# Mutations in a minibinder against a SUKH-4 immunity protein

The target was a SUKH-4 immunity protein from Prosthecobacter, possibly a single domain of it.

Target sequence: MIEPINSMYFVGTPQIRWPREIFETHSIPAKTRDFLISVGLPECFEWPMFDFGIYDSDSSDLVIGESGDQPILIEATTGIVWFESEQPPIRILFNSSAELLSRYLQLVFEFQHVPDDDASLSQALMRMRSEMMALDPAAIGPAETCVWTRWLDEWEAGL

Starting binder: SAAEAFDEALDEFIEEVARYFPDLAEKLADARDEFRGSPRKIFRSIAVAIRRARRDVRRRGDDDVPGGFSYTQALREYEEMLFELAKSVAANR

This is the structural model for those sequences.
């Protein structure tokens, strides 16, 4: 697998990279740590709306961002990326790793350039769901437990 | 007609938002007017605006008032209403 280079994935979008010091207090798998230091994530992703950056974390899990009022965090040791609801406080699967999240964000970034007719959008959504399933099958499970499935369903309905 | 039904439902949705979020409702009405004739662009613009409002409420701590109305919960409910409206429009195509 070729490791991604920041500028190849998000043309015109600022990247946020994590300082190595963050990982002195968070047991994040080495591959994910190295990815976040050297490649990073897009700082702001206007649609479907993410803010990634450096957050205070009260636990061993690393908060890396938010969407709306819901934090996005990396579970210590496993590297699993969770989307957290505050009321009730539950975790919903986002991606199996930050690297896979980055691959999904690249697909969404490319989707934004699809022509704006119903046929082109429907075909692109079908292709994107298939590619997401191939990359991270765990992330494309039931809509009530997988954020990406819910959003793909929303986008197919026209959101 | 289906177009008239959509416009009416969208106007009612914006009016409901205006009860607690008048500034947000103004942004939603602007999106409705800017993208009239394109429900997908309207829904997408409204969804982003609501998610941004949820973030802003959380960052400002507006939900920290005891025993009171939860602004983030209301905004989540508006997102669910928007999703149901989008599904209804898609079913009528």
């Amino acid at each position: 697998m070729i490791e991604p280079i920041n500028s190849m994935y998000f043309v015109g979008t600022p990247q946020i990279r994590w300082p190595r010091e963050i990982f002195e207090t968070h047991s994040i798998p080495a591959k994910t740590r190295d990815f976040l230091i050297s490649v990073g994530l897009p700082e702001c992703f206007e649609w479907p709306m993410f803010d990634f950056g450096i957050y205070d974390s009260d636990s061993s899990d690393l908060v890396i961002g938010e969407s709306g009022d819901q934090p996005i965090l990396i579970e210590a040791t496993t590297g699993i990326v969770w989307f957290e609801s505050e009321q009730p406080p539950i975790r919903i699967l986002f991606n199996s790793s930050a690297e896979l999240l980055s691959r999904y964000l690249q697909l969404v970034f490319e989707f934004q350039h699809v022509p704006d007719d119903d046929a082109s959008l429907s075909q692109a959504l079908m292709r994107m769901r298939s590619e997401m399933m191939a990359l991270d099958p765990a992330a494309i499970g039931p809509a009530e437990t997988c954020v990406w499935t819910r959003w793909l369903d929303e986008w197919e309905a026209g959101l | 007609s289906a177009a008239e039904a959509f416009d009416e439902a969208l106007d009612e949705f914006i009016e409901e938002v205006a009860r607690y979020f008048p500034d947000l409702a103004e942004k939603l009405a602007d999106a409705r007017d800017e993208f009239r004739g394109s429900p997908r662009k309207i829904f997408r613009s409204i969804a982003v605006a609501i998610r941004r409002a949820r973030r802003d409420v959380r960052r400002r701590g507006d939900d920290d008032v005891p025993g009171g109305f939860s602004y983030t919960q209301a905004l989540r409910e508006y997102e669910e209403m928007l999703f149901e409206l989008a599904k209804s429009v898609a079913a009528n195509r």

All structures and outcomes were predicted computationally and have not been tested experimentally.

## 1. R40K+R55K+L82E

In the starting binder, R40 and R55 on helix 3 formed salt bridges with target D116/D118 and D51, respectively, while L82 on helix 4 grazed target L159. The predicted effect was strongly negative. No reliable pose emerged; lysine may have lacked arginine's reach, or the new glutamate may have been repelled by the acidic target.

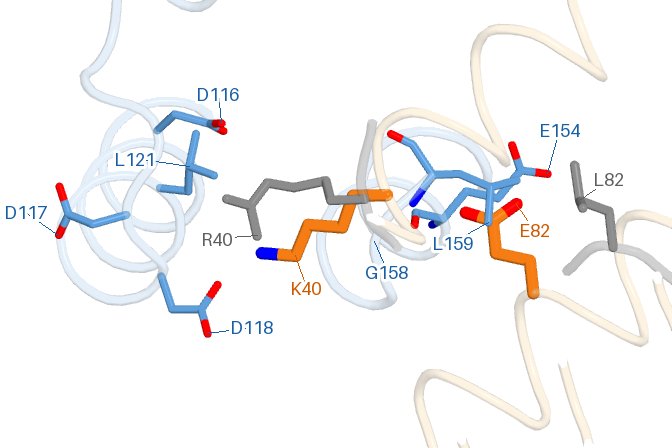
R40K and L82E near target D116, D118 and L159, with old side chains gray, new ones orange and target residues blue. Dashes in these pictures mark polar contacts in a single prediction; only those that persist from model to model count as bonds in the text.

## 2. R44I+R59N+A86W

Binder R44 lay against target W47 and hydrogen-bonded to the L159 backbone, R59 paired with target D51 and E66, and A86 skimmed the target's C-terminus. This design was far less likely to bind, by the model. Its placement was uncertain, perhaps because two positive charges were gone.

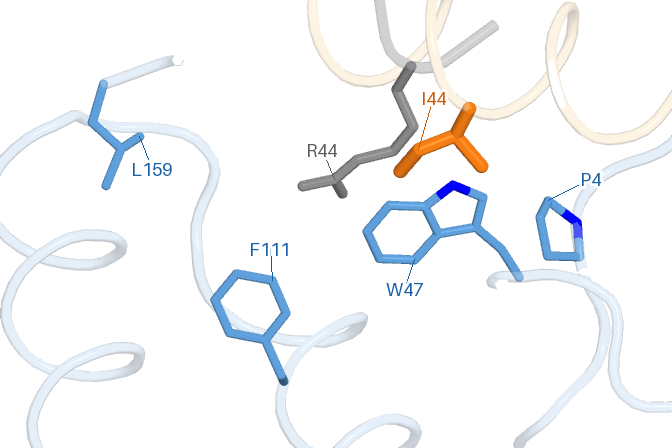
R44I beside target W47, F111 and L159.

## 3. E12A+F43Y+F83H

Binder E12, on helix 1, had no lasting target contact; F43 touched target L159, and F83 rested on target R150, D153, E154 and A157. The design scored far above the start and became the incumbent. Y43 reached both target W47 and L159, H83 hydrogen-bonded to target E154, and A12 stayed outside the interface. Binder A47 also met target W47, while R40 and K87 met L159. Better packing and a polar partner for the glutamate plausibly helped, though the mutations' shares were unresolved.

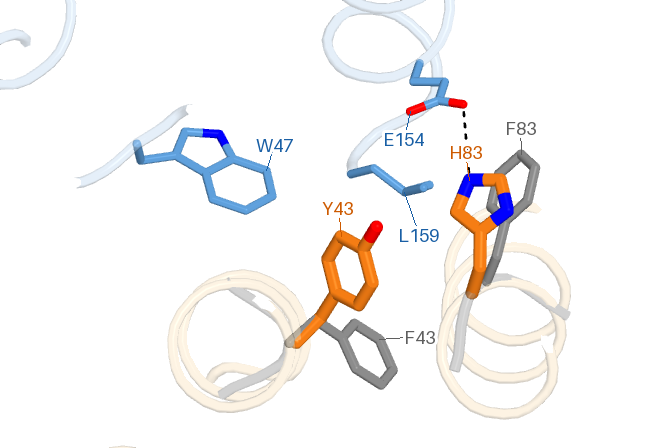
F83H and F43Y with target W47, E154 and L159.

## 4. R40N+R44V+A90T

In the incumbent, R40 paired with target D116, R44 engaged target W47 and L159, and A90 touched target G158. Binding was predicted to be much weaker. The model found no convincing pose, possibly because short, neutral residues could not replace the arginines.

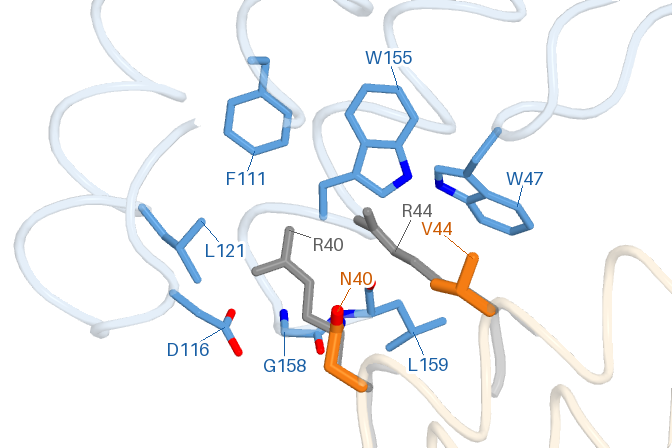
R40N and R44V near target W47, D116 and L159.

## 5. R52V+R58Y

Binder R52 and R58 formed salt bridges with target E46 and E66, respectively. Replacing them had a large negative predicted effect. V52 made no stable contact, and Y58 lay across target E66, G68 and D69 without offering a countercharge, which probably suited this acidic patch poorly.

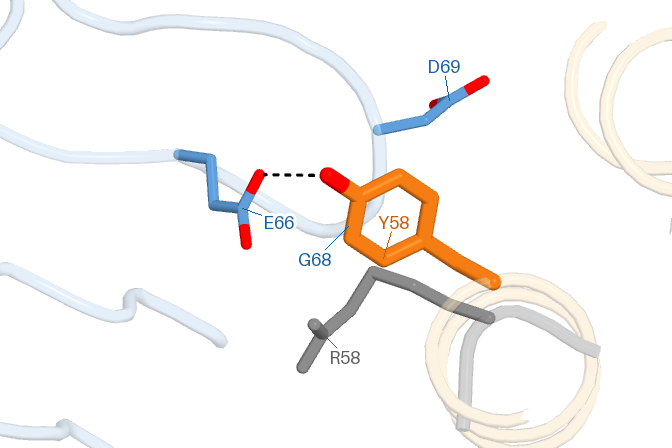
R58Y against target E66, G68 and D69.

## 6. Y43F+R44Q+R52L

Binder Y43 and R44 both contacted target W47 and L159, while R52 contacted target E46 and M49. The design fell far below the incumbent. With no dependable pose, the cause remained open, although every R44 replacement had now accompanied an uncertain complex.

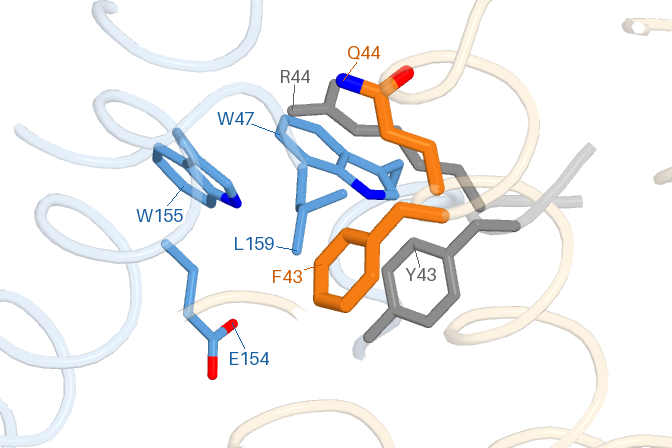
R44Q and Y43F near target W47 and L159.

## 7. R54F+R58Q+A86I

Binder R54 paired with target D69 and E86, R58 paired with target E66, and A86 brushed target L159. The model rated binding as far less likely. It could not place the binder confidently, perhaps because the acidic cluster had lost two partners.

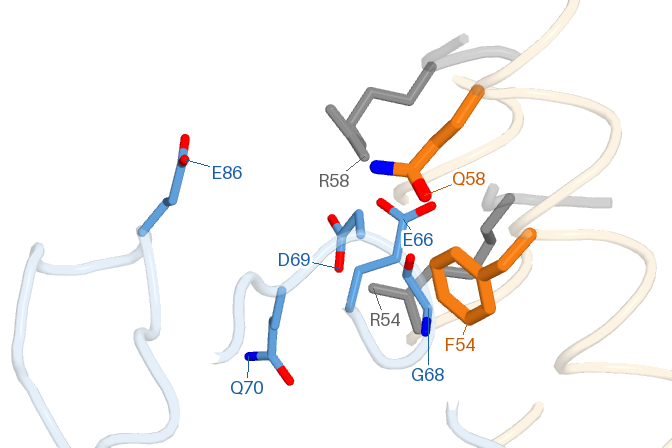
R54F and R58Q facing target E66, D69 and E86.

## 8. K41E+H83F

Binder K41 lay at the fringe of target D116, and H83 hydrogen-bonded to target E154. Much weaker binding was predicted. E41 put a negative charge beside that aspartate, and F83 touched target E154 and L159 without the hydrogen bond. Either change could have been responsible.

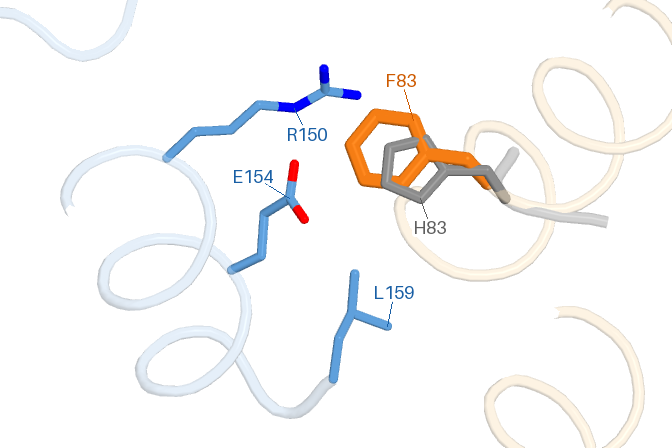
H83F among target R150, E154 and L159.

## 9. A47G+V48I+A90R

Binder A47 and V48 sat against target W47, V48 also touched target M49, and A90 met target G158. The predicted effect was sharply negative. G47 scarcely reached the tryptophan, I48 kept it but lost the methionine, and R90 lay on target A157. Glycine may have both thinned the packing and destabilized helix 3.

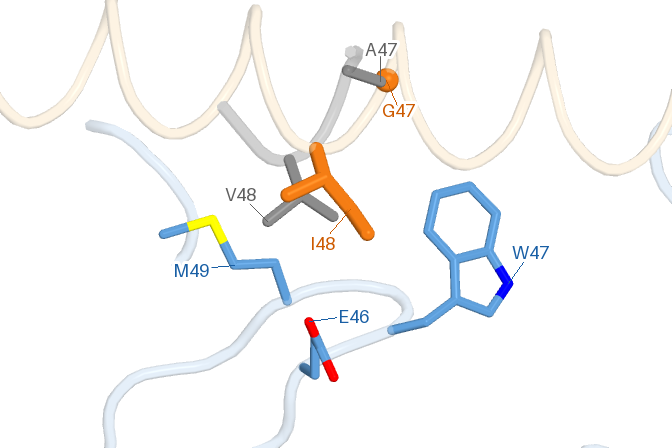
V48I and A47G beside target W47 and M49.

## 10. Y43R+T72R

Binder Y43 spanned target W47 and L159, whereas T72, on helix 4, only grazed target D69. This design scored well below the incumbent. R72 gained salt bridges with target D69 and E86, and R43 hydrogen-bonded to the target A157 backbone. However, R43 missed target W47, and binder R40, R44 and K87 lost interactions with target L159, losses that apparently outweighed the gains.

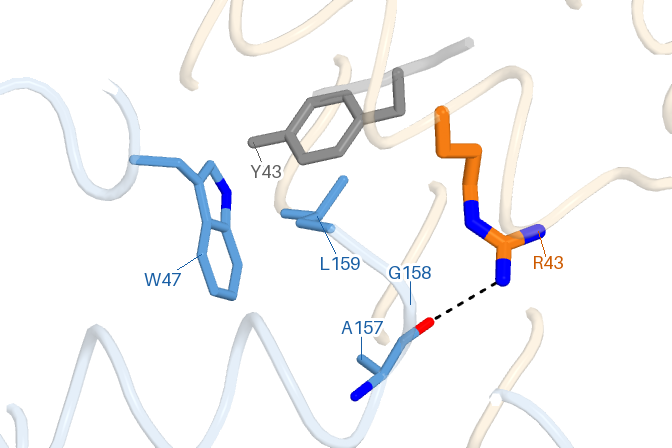
Y43R near target W47, A157 and L159.

## 11. R40W+R54K

Binder R40 contacted target D116 and L159, and R54 paired with target D69 and E86. The pair was predicted to bind far more weakly. W40 nestled among target W47, F111, L121, W155 and L159, but the D116 salt bridge disappeared, and K54 kept only its bridge to D69. Binder Y43 lost both its original partners, suggesting that the bulky indole displaced useful packing.

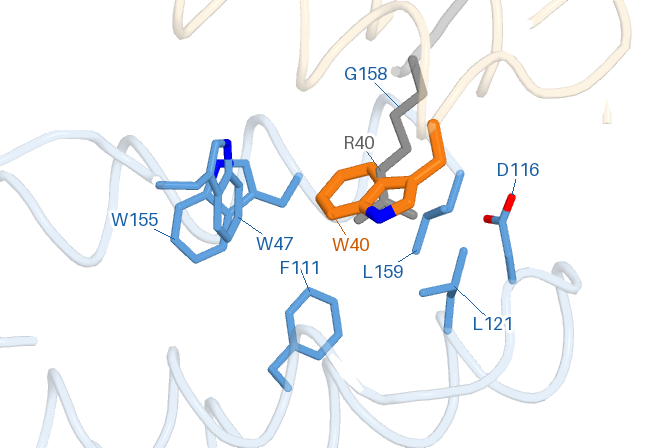
R40W among target W47, F111, L121, W155 and L159.

## 12. Y43F+R59K+A90M

Binder Y43 rested on target W47 and L159, R59 paired with target E66, and A90 touched target G158. By the model, binding became much less likely. K59 and M90 preserved their predecessors' contacts, but F43 made only glancing ones and binder A47 left target W47. Loosened packing around the tryptophan was a plausible cause.

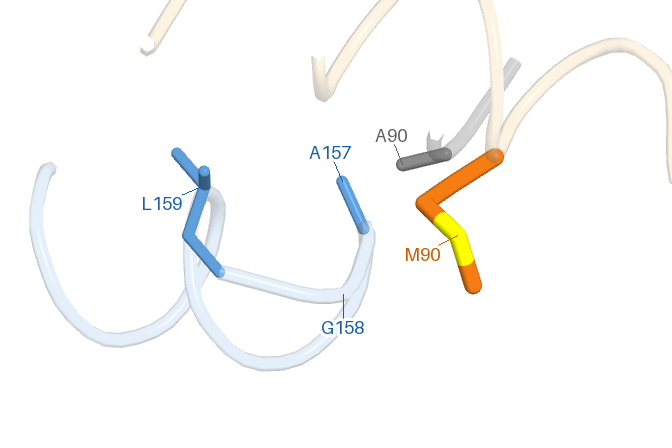
A90M beside target A157, G158 and L159.

## 13. T72L+A90F

On binder helix 4, T72 skimmed target D69 and A90 lay against target G158. The predicted effect was positive, and this design became the incumbent. L72 packed against target D69 and F90 against target L159, while binder R51 gained contacts with target S67 and G68, including a hydrogen bond to the serine. The larger nonpolar side chains probably filled gaps at both ends of the interface.

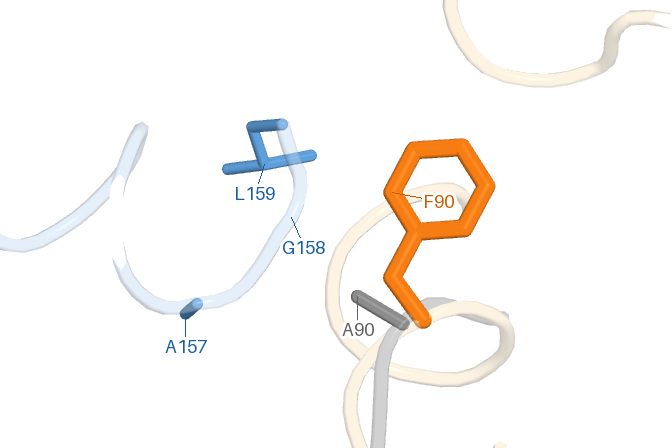
A90F beside target A157, G158 and L159.

## 14. Y43F+R51K+L72E

Binder Y43 contacted target W47 and L159, R51 hydrogen-bonded to target S67 and Q70, and L72 covered target D69. The design scored far below the new incumbent. F43 merely brushed target G158, K51 lacked both hydrogen bonds, and E72 lost steady contact, possibly repelled by the aspartate.

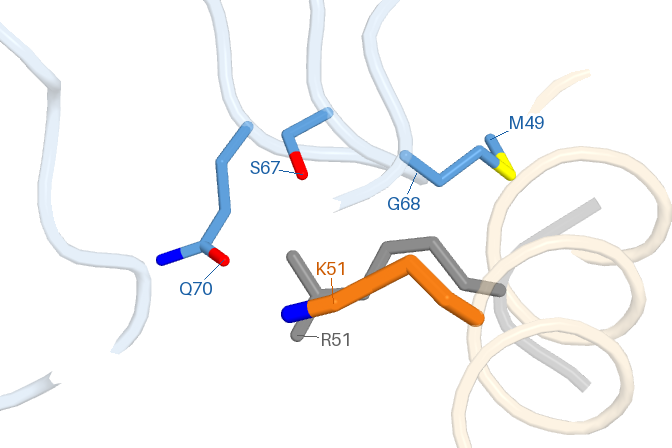
R51K near target M49, S67, G68 and Q70.

## 15. R51H+F90S

Besides its hydrogen bonds, binder R51 lay along target M49 and G68, while F90 packed against target L159. Predicted binding weakened greatly. H51 retained only the methionine contact, S90 hardly reached the target's C-terminus, and binder L72 came away from target D69. Both replacements were probably too short.

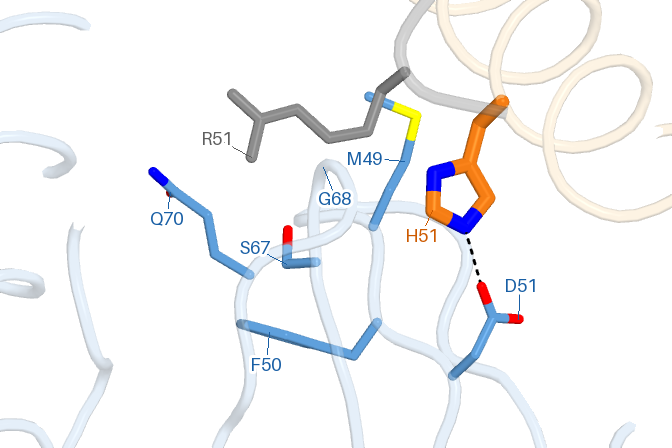
R51H near target M49, S67, G68 and Q70.

## What the predictions favored

Design 13 was the best overall. It carried E12A+F43Y+F83H+T72L+A90F, had a confidently modelled interface and scored far above the start.

Final binder: SAAEAFDEALDAFIEEVARYFPDLAEKLADARDEFRGSPRKIYRSIAVAIRRARRDVRRRGDDDVPGGFSYLQALREYEEMLHELAKSVFANR

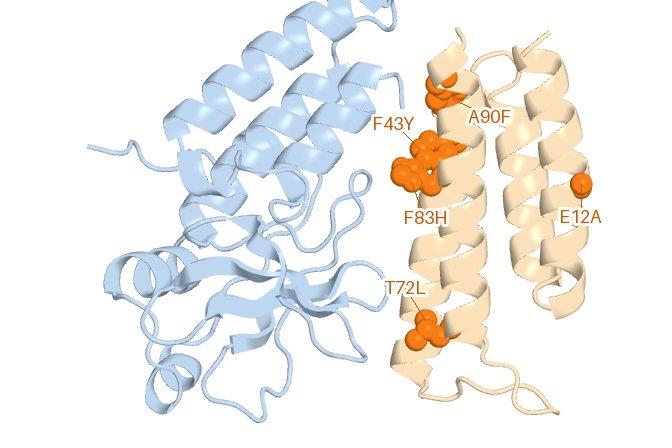
The final complex, with the target pale blue, the binder pale orange and the mutated side chains as orange spheres.

The predictions favored an arginine-rich helix 3 facing the acidic target: binder R40 against target D116, R54 against D69, R55 against D51, and R58 and R59 against E66. Binder R44 and R51 supplied long hydrogen-bond donors for the target's L159 backbone and S67/Q70, respectively. Around target W47 and L159, the preferred binder residues were tyrosine at 43, small nonpolar side chains at 47 and 48, and phenylalanine at 90. Leucine at binder 72 suited target D69, and histidine at 83 suited target E154.

The model disfavored designs that replaced interface arginines, even with lysine, placed glutamate near target aspartates, or disturbed packing on target W47, whatever contacts they gained elsewhere. Because every design combined mutations, these preferences remained inferences at each individual position.